# Swapping residues in a minibinder against 2,5-dichloro-2,5-cyclohexadiene-1,4-diol dehydrogenase

The target was 2,5-dichloro-2,5-cyclohexadiene-1,4-diol dehydrogenase from Pseudomonadota.

Target sequence: MTHANSFAGKVVLVTGAASGIGRAVSAAFANEGATVVVADMQVDAGEQVVADLRSRGTDASFFRADVSDPQACLALVGHIRKHYGRLDAACNNAGIADGPTPPATHEVPVEHWRRMIDIDLSGVFYCLQAELPLMLETGGGAIVNTASLQSYISFPRTAAYTAAKHGVLGLTKTVAKEYGAQGIRCNAVAPGIVDTPLTHDILVDQRWRNVLEEKIPLGRTATPEDIARVMVWLCSPASEYVNGACLPVDGGFLA

Starting minibinder sequence: ATLDDIWEEFEKLNDDDDEEFIMQLILALGSGGIMVYDDDGNYYYYTVSDLADEENLKEAKSKINDQLFKLVKELEERQAKQ

Computed backbone of the complex, before any changes:
Amino acid sequence: MTHANSFAGKVVLVTGAASGIGRAVSAAFANEGATVVVADMQVDAGEQVVADLRSRGTDASFFRADVSDPQACLALVGHIRKHYGRLDAACNNAGIADGPTPPATHEVPVEHWRRMIDIDLSGVFYCLQAELPLMLETGGGAIVNTASLQSYISFPRTAAYTAAKHGVLGLTKTVAKEYGAQGIRCNAVAPGIVDTPLTHDILVDQRWRNVLEEKIPLGRTATPEDIARVMVWLCSPASEYVNGACLPVDGGFLA
Amino acid sequence: ATLDDIWEEFEKLNDDDDEEFIMQLILALGSGGIMVYDDDGNYYYYTVSDLADEENLKEAKSKINDQLFKLVKELEERQAKQ
């Protein structure tokens, strides 16, 4: 079903936008008529996303940003202010996770802890610091942070990631309470198991897919588009009474 | 290691150890960037944007598979000692 260009005339920022969920979110906003700012560290991949959006008629631009650098986040929003003069929605999606067999808590090198916190928690904070002033100037807005299943639960050997993703919920709730009266909403999504280029080979293998799908009440893994639709919805008028929430988008995995 | 190699060893696990492997597999299926460790304590960061590059993607997948294979072998050894 087509929703009548619900973001026509709106400017949307997506971080971590070069592939996966971020690319799907960028495309989903574009399909609703938004101007899309694609932020990522990889210039070539990010410019390709912008080229694809432009080929479909979308007003889009790329900005290289490392969200773990607060000056990069300020420069990113400075770009948006200069070229578009407003910011209506932001999806703070950049992040990293632990792969298999990470070290136990007492064995985590402090540098690894710092890097995880810098990107997954501090990076969200820096983006919020930059985004909120422009949204206030715009007269409101909507923010969606990409959280995790590990914002709710934990797995052994994931101390830094789990701490960061729990902290994202704290930031989400705090911003929601501080800025609601000024027309800014802030929510989060907790994605389940998503088919991305990194995960694809495992998820198309019927044996591994069967094992994973048994853990998911809806009986399938997610596409990036499954997550993106919820993120766009959380920025839209259809969710205007949803504020300070984290929504699992996991096919029932956490239930 | 290949997905076939990992599957062959996974089939040898009892129900309790296969559950532990499945939970660690879910960690490896992160939807964004990923940090992968090796046996020497080195780790490799792959941001979402790094993974958009075909060579980086292949490298990350190979490292993930190697660590999954290491894990299933460790669980087999633990199972044999019980």
């Amino acid at each position: 079903m087509t929703h009548a260009n619900s973001f026509a005339g709106k400017v949307v920022l997506v971080t971590g936008a070069a592939s996966g969920i971020g690319r799907a979110v960028s495309a989903a906003f574009a399909n609703e008529g938004a101007t899309v700012v694609v932020a990522d560290m990889q210039v070539d991949a990010g410019e390709q996303v912008v080229a694809d959006l432009r080929s479909r008629g979308t007003d889009a631009s790329f900005f290289r940003a490392d969200v773990s650098d607060p000056q990069a986040c300020l420069a990113l929003v400075g770009h948006i202010r200069k070229h578009y003069g407003r910011l209506d929605a932001a999806c703070n999606n950049a992040g990293i996770a632990d792969g298999p067999t990470p070290p136990a808590t007492h064995e985590v090198p402090v540098e690894h802890w710092r890097r995880m916190i810098d990107i997954d928690l501090s990076g969200v904070f820096y983006c919020l610091q930059a985004e909120l002033p422009l949204m206030l100037e715009t007269g409101g807005g909507a923010i969606v942070n990409t959280a995790s299943l590990q914002s709710y639960i934990s797995f052994p050997r994931t101390a830094a990631y789990t701490a960061a993703k729990h902290g994202v919920l704290g930031l989400t709730k705090t911003v929601a309470k501080e800025y609601g009266a000024q027309g800014i909403r802030c929510n989060a999504v907790a994605p389940g198991i998503v088919d991305t280029p990194l995960t694809h080979d495992i998820l198309v293998d019927q044996r591994w897919r069967n094992v994973l799908e048994e853990k998911i009440p809806l009986g399938r893994t997610a596409t990036p588009e499954d997550i993106a639709r919820v993120m766009v919805w959380l920025c839209s008028p259809a969710s205007e009474y949803v504020n300070g929430a984290c929504l699992p988008v996991d096919g029932g995995f956490l239930a | 290691a290949t997905l076939d190699d990992i599957w062959e060893e996974f089939e040898k696990l009892n129900d309790d150890d296969d559950e532990e492997f499945i939970m660690q597999l879910i960690l490896a299926l992160g939807s964004g960037g990923i940090m992968v460790y090796d046996d020497d304590g080195n780790y490799y960061y792959y941001t979402v944007s790094d993974l958009a590059d075909e060579e980086n993607l292949k490298e990350a997948k190979s490292k993930i598979n190697d660590q999954l294979f290491k894990l299933v072998k460790e669980l087999e050894e633990r199972q044999a000692k019980q």

Every structure and outcome here was computed, and none was confirmed by experiment.

## G30->S and I64->L

The first mutant paired G30->S with I64->L and was predicted to be beneficial. In the binder's second helix, S30 settled against target L149 and G192, where glycine had only grazed L198 and T199. In the fourth helix, L64 still touched target P100 but lost L198. Serine may have filled a small gap, though neither swap was tested alone. This mutant became the parent sequence.

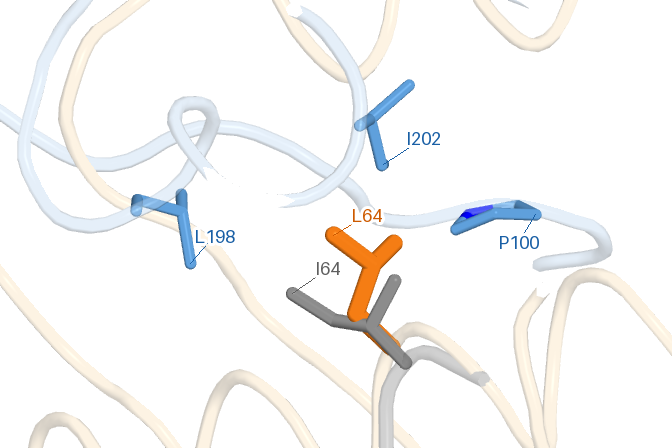
I64->L near target P100, L198 and I202, with the old side chain gray, the new one orange and target residues blue. Throughout, dashed lines are the polar contacts of just the one model drawn; only those that persist from model to model count as bonds in the text.

## L51->Y and D53->G

Combining L51->Y with D53->G was predicted to be deleterious. Binder L51, in the third helix, had rested on target L198, whereas tyrosine met target A45 and Q48. Loop position 53 lost a faint contact with target Q42. Giving up a leucine pairing or loosening the loop could explain the decline, and the parent sequence stayed.

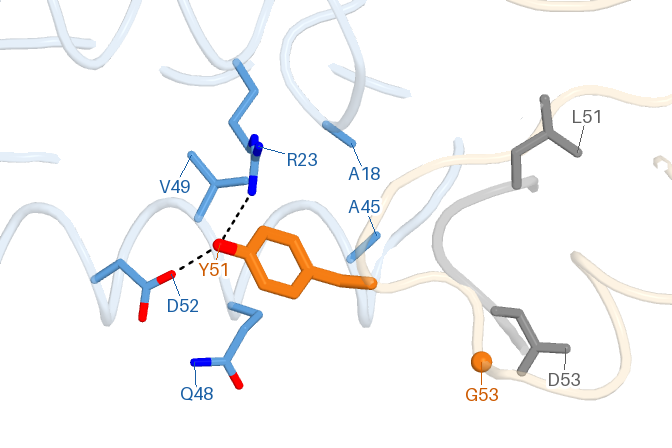
L51->Y and D53->G near target A18, A45 and Q48, with the old binder overlaid on the new pose.

## G33->L and Q67->S

The prediction for G33->L with Q67->S was deleterious. Binder G33, in a loop, had formed a backbone hydrogen bond with target A97, which leucine traded for contact with target I96. In the fourth helix, S67 kept target P100 but lacked glutamine's hydrogen bond to T101, probably because serine is shorter. Neither swap was kept.

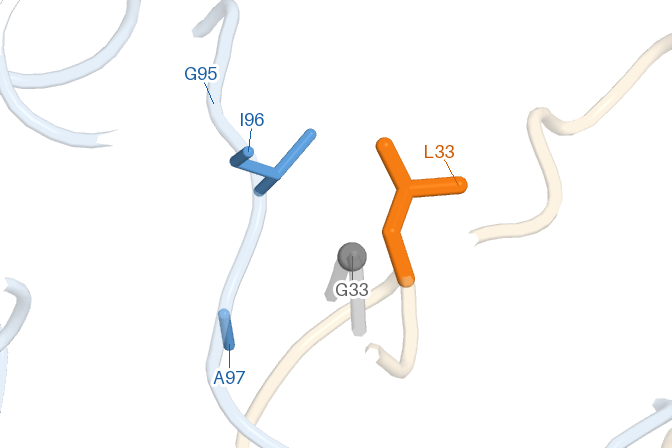
G33->L beside target G95, I96 and A97.

## S30->N and D53->E

Together, S30->N and D53->E were predicted to be neutral. Binder N30 hydrogen bonded to target S148 and Y161 in place of serine's contacts with L149 and G192, while the longer E53 lay against target Q42. The new interactions may simply have offset the old ones, and the parent sequence was unchanged.

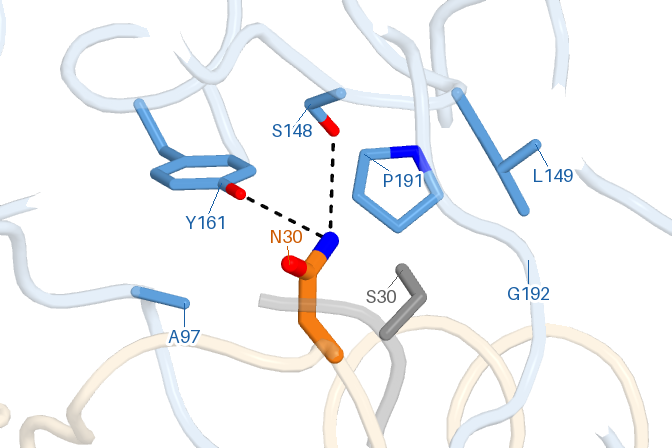
S30->N among target S148, L149, Y161 and G192.

## Y46->D and L71->E

A mutant carrying Y46->D and L71->E was predicted to be strongly deleterious and was set aside. In the binder's fourth helix, E71 replaced leucine's contact with target T101 by a salt bridge to R157. Position 46, on the second strand, hardly reached the target in either form. Binder M23 lost target F253, and binder I26 lost L212 and K215. The local contacts did not explain so large a drop, although two new charges might have disturbed the binder's own fold.

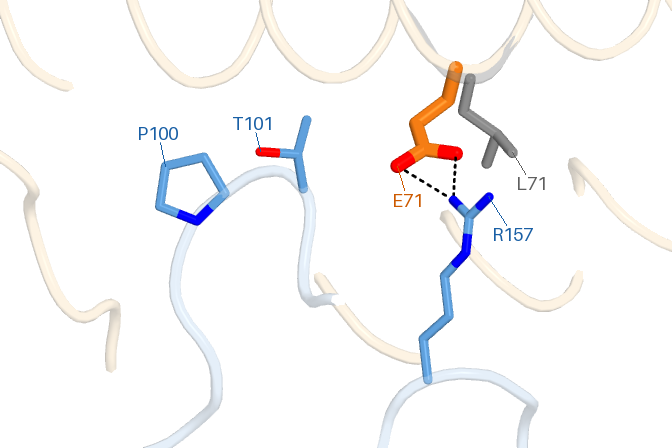
L71->E near target P100, T101 and R157.

## G33->E and L64->F

G33->E with L64->F came out as deleterious in the prediction. Binder E33 touched target I96 and retained the backbone bond to A97, while F64 added target I202 to its contact with P100. However, binder S30, Y45 and T47 lost their packing against target L149, H112 and I96, respectively. The added bulk may have displaced its neighbors, and both swaps were dropped.

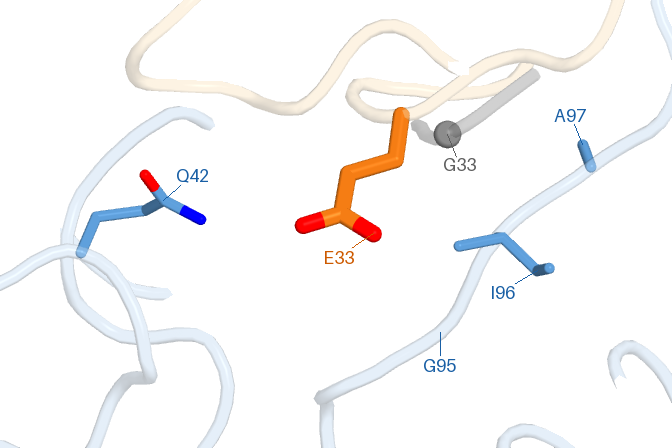
G33->E beside target Q42, G95, I96 and A97.

## G33->L and Y43->N

Pairing G33->L with Y43->N was predicted to be deleterious, leaving the parent sequence in place. Binder L33 again exchanged the bond to target A97 for contact with I96. On the second strand, Y43 had covered target P103, P109 and H112, but asparagine only brushed H112. All three mutants that replaced G33 fared worse, even the one that kept its hydrogen bond. This suggested a need for glycine's size or flexibility, though each carried a second swap.

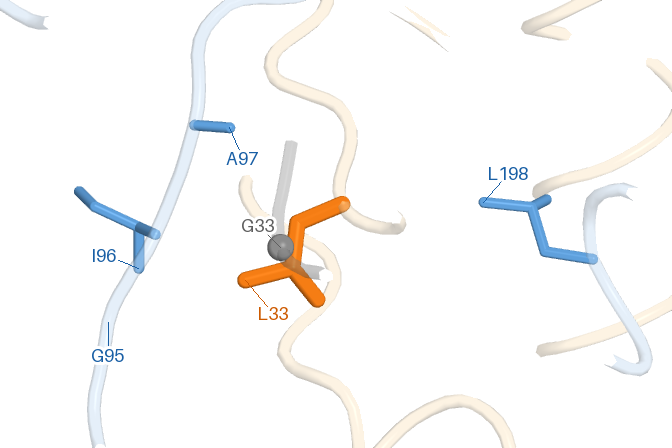
G33->L with target G95, I96, A97 and L198.

## L3->A and F21->E

The swaps L3->A and F21->E were jointly predicted to be strongly deleterious. In the binder's first helix, alanine gave up leucine's contacts with target D201 and I202. In the second, glutamate lost phenylalanine's contact with target W208, and nearby binder E19 and I22 came away from target K215. Stripping nonpolar surface from both helices probably loosened this whole patch. Neither swap went forward.

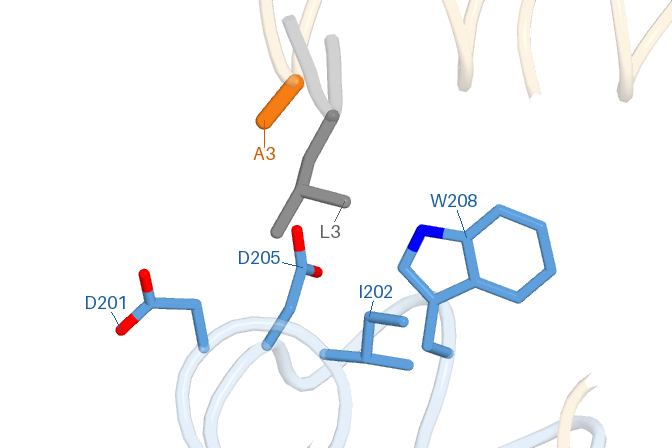
L3->A near target D201, I202, D205 and W208.

## D4->E and L25->D

For D4->E with L25->D, the predicted effect was deleterious. In the binder's first helix, E4 kept the salt bridge to target R207 and no longer sat close to the negative D205. In the second, D25 made no lasting contact where leucine had nestled against target W208 and L212. A carboxylate suits such nonpolar neighbors poorly, which likely outweighed any relief from repulsion. The parent sequence remained.

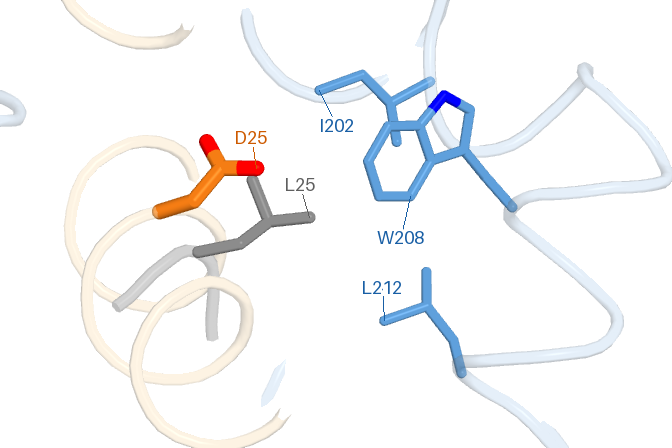
L25->D with target I202, W208 and L212.

## F21->I and Y43->R

Introducing F21->I and Y43->R was predicted to be strongly deleterious. Binder I21 still touched target W208, while R43 kept target P109 but lost P103 and H112. Both swaps removed an aromatic ring, so flat surfaces may matter at either site or both. The mutant was discarded.

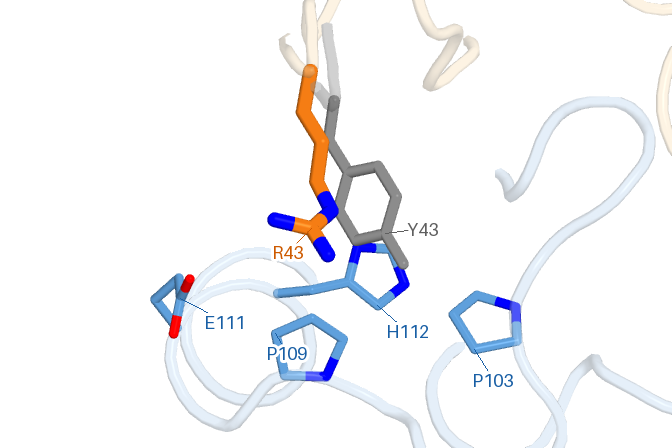
Y43->R near target P103, P109, E111 and H112.

## G32->N and I34->L

The combination of G32->N and I34->L was predicted to be beneficial. Binder G32, in the loop before the first strand, had only skimmed target L198. N32 formed a backbone hydrogen bond with target A97, while binder G33 lost its own. On the strand, L34 lay against target L198 as isoleucine had. The segment may have sat more comfortably, but the contacts showed no obvious net gain. Both swaps joined the parent sequence.

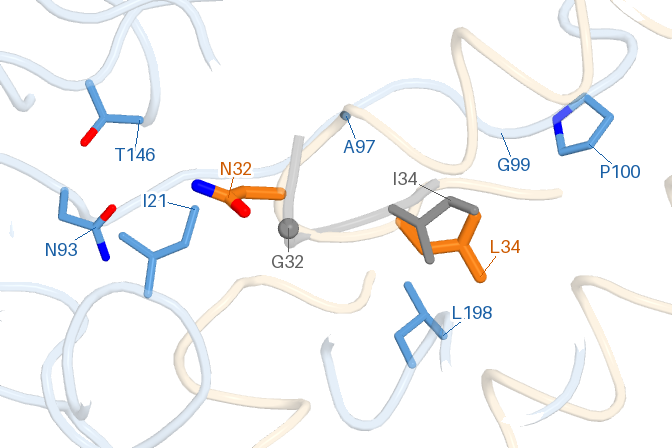
G32->N and I34->L among target A97, G99, P100 and L198.

## V48->Y and N56->S

Against the updated parent sequence, V48->Y with N56->S was predicted to be deleterious. Binder V48, in the third helix, had fitted against target G16 and G95, with a backbone hydrogen bond to the latter. Tyrosine made only glancing contacts, perhaps because its ring was too large, and binder N32 lost its bond to target A97. In the fourth helix, position 56 shed a marginal contact with target Q42. Neither swap was retained.

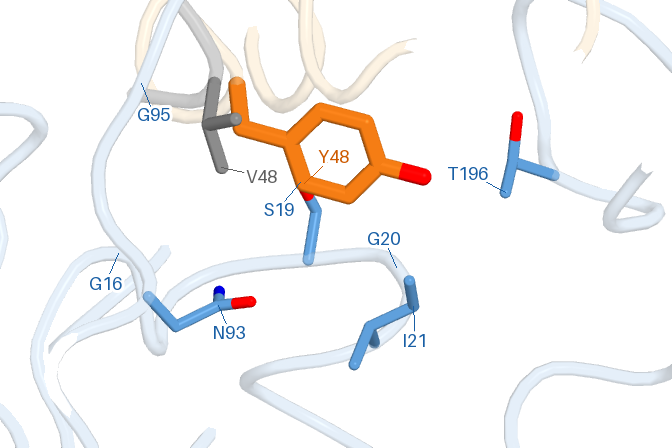
V48->Y near target G16, S19 and G95.

## L3->K and W7->E

A strongly deleterious effect was predicted for L3->K with W7->E, both in the binder's first helix. K3 gained a salt bridge to target D205 but lost I202. Binder W7 had spanned target R207, W208 and V211, whereas glutamate lost all three and put a negative charge near D205. The salt bridge from binder D4 to target R207 also disappeared. One new ion pair apparently could not repay these losses, and the parent sequence stood.

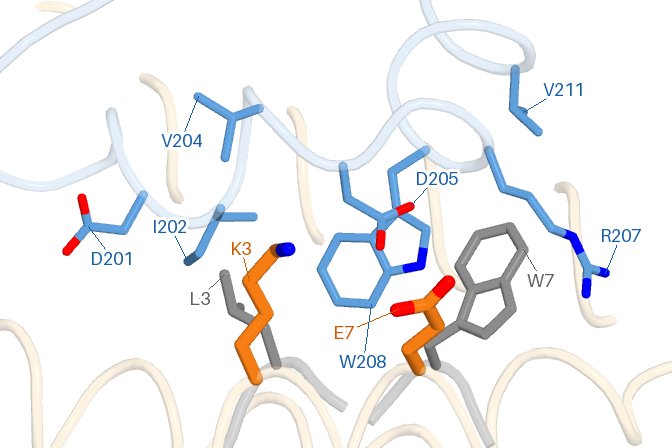
L3->K and W7->E facing target I202, D205, R207, W208 and V211.

## S30->M and L34->A

The mutant with S30->M and L34->A was predicted to be strongly deleterious and was not kept. Binder M30 reached target F155 but lost G192, and along the same helix M23, Q24 and L27 lost target F253, F155 and Q150, respectively. Binder A34 scarcely reached target L198. Crowding at position 30, a cavity at position 34 or both could have been responsible.

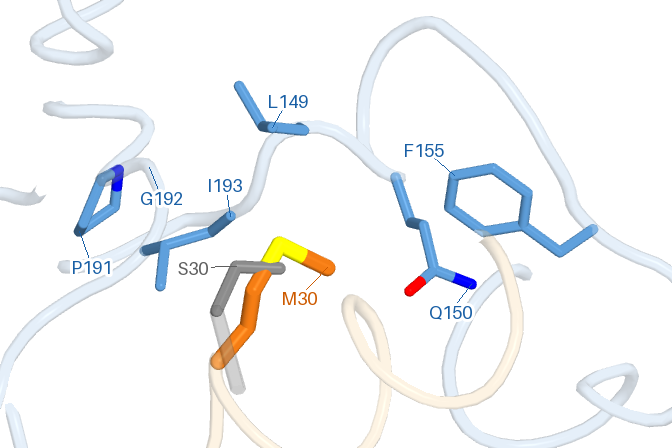
S30->M among target L149, F155, G192 and I193.

## F10->W and Q24->Y

F10->W together with Q24->Y was predicted to be neutral. In the binder's first helix, W10 kept target W208 and added V211. In the second, Y24 kept target F155 and hydrogen bonded to the backbone of P156. The larger rings seemed to fit, but their extra contacts brought no clear benefit, so the parent sequence was retained.

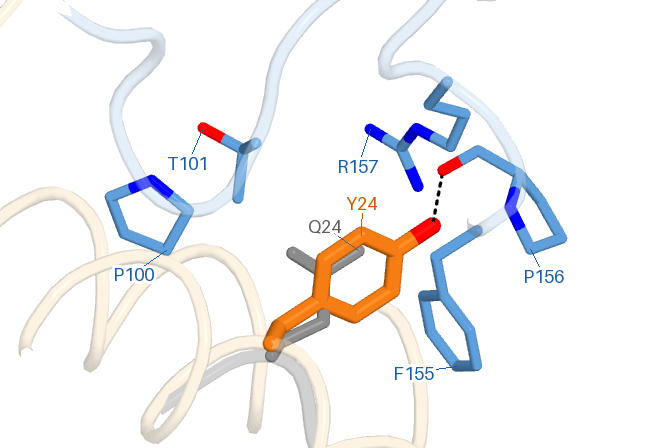
Q24->Y beside target F155, P156 and R157.

## The resulting sequence

The best design carried G30->S, G32->N, I34->L and I64->L. Together these were predicted to be strongly beneficial relative to the start, and the interface was modelled with confidence.

Final sequence: ATLDDIWEEFEKLNDDDDEEFIMQLILALSSNGLMVYDDDGNYYYYTVSDLADEENLKEAKSKLNDQLFKLVKELEERQAKQ

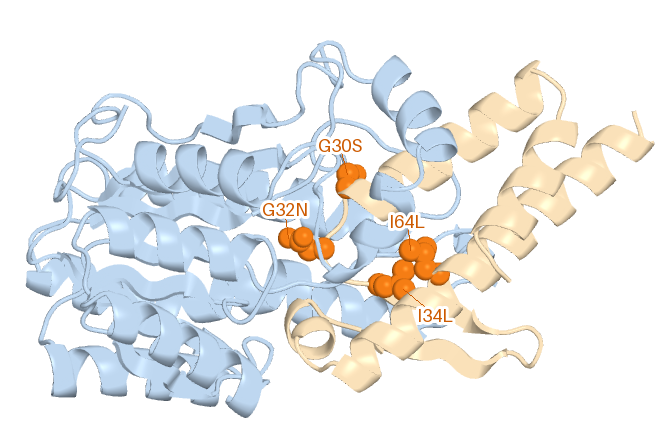
The final complex, with the target pale blue, the binder pale orange and side chains that differ from the start as orange spheres.

## What this target wants from a binder

Because swaps came in pairs, preferences at single positions remain inferences. The predictions favored nonpolar cover for the target patch around I202, W208 and L212, supplied by leucines at binder positions 3 and 25 and aromatic rings at 7, 10 and 21. They also favored binder Y43 against target P103, P109 and H112, and leucines at binder positions 34 and 51 against target L198.

Close to the target's backbone, fit appeared to matter more than bulk. The preferred binders had serine or asparagine at 30, N32 bonded through its backbone to target A97, glycine at 33, and a compact valine at 48 beside target G16 and G95.

The predictions argued against large side chains at binder positions 30, 33 and 48. Above all, they disfavored trading nonpolar or aromatic contacts for charge: every mutant that did so was predicted to be deleterious, even when it gained a salt bridge.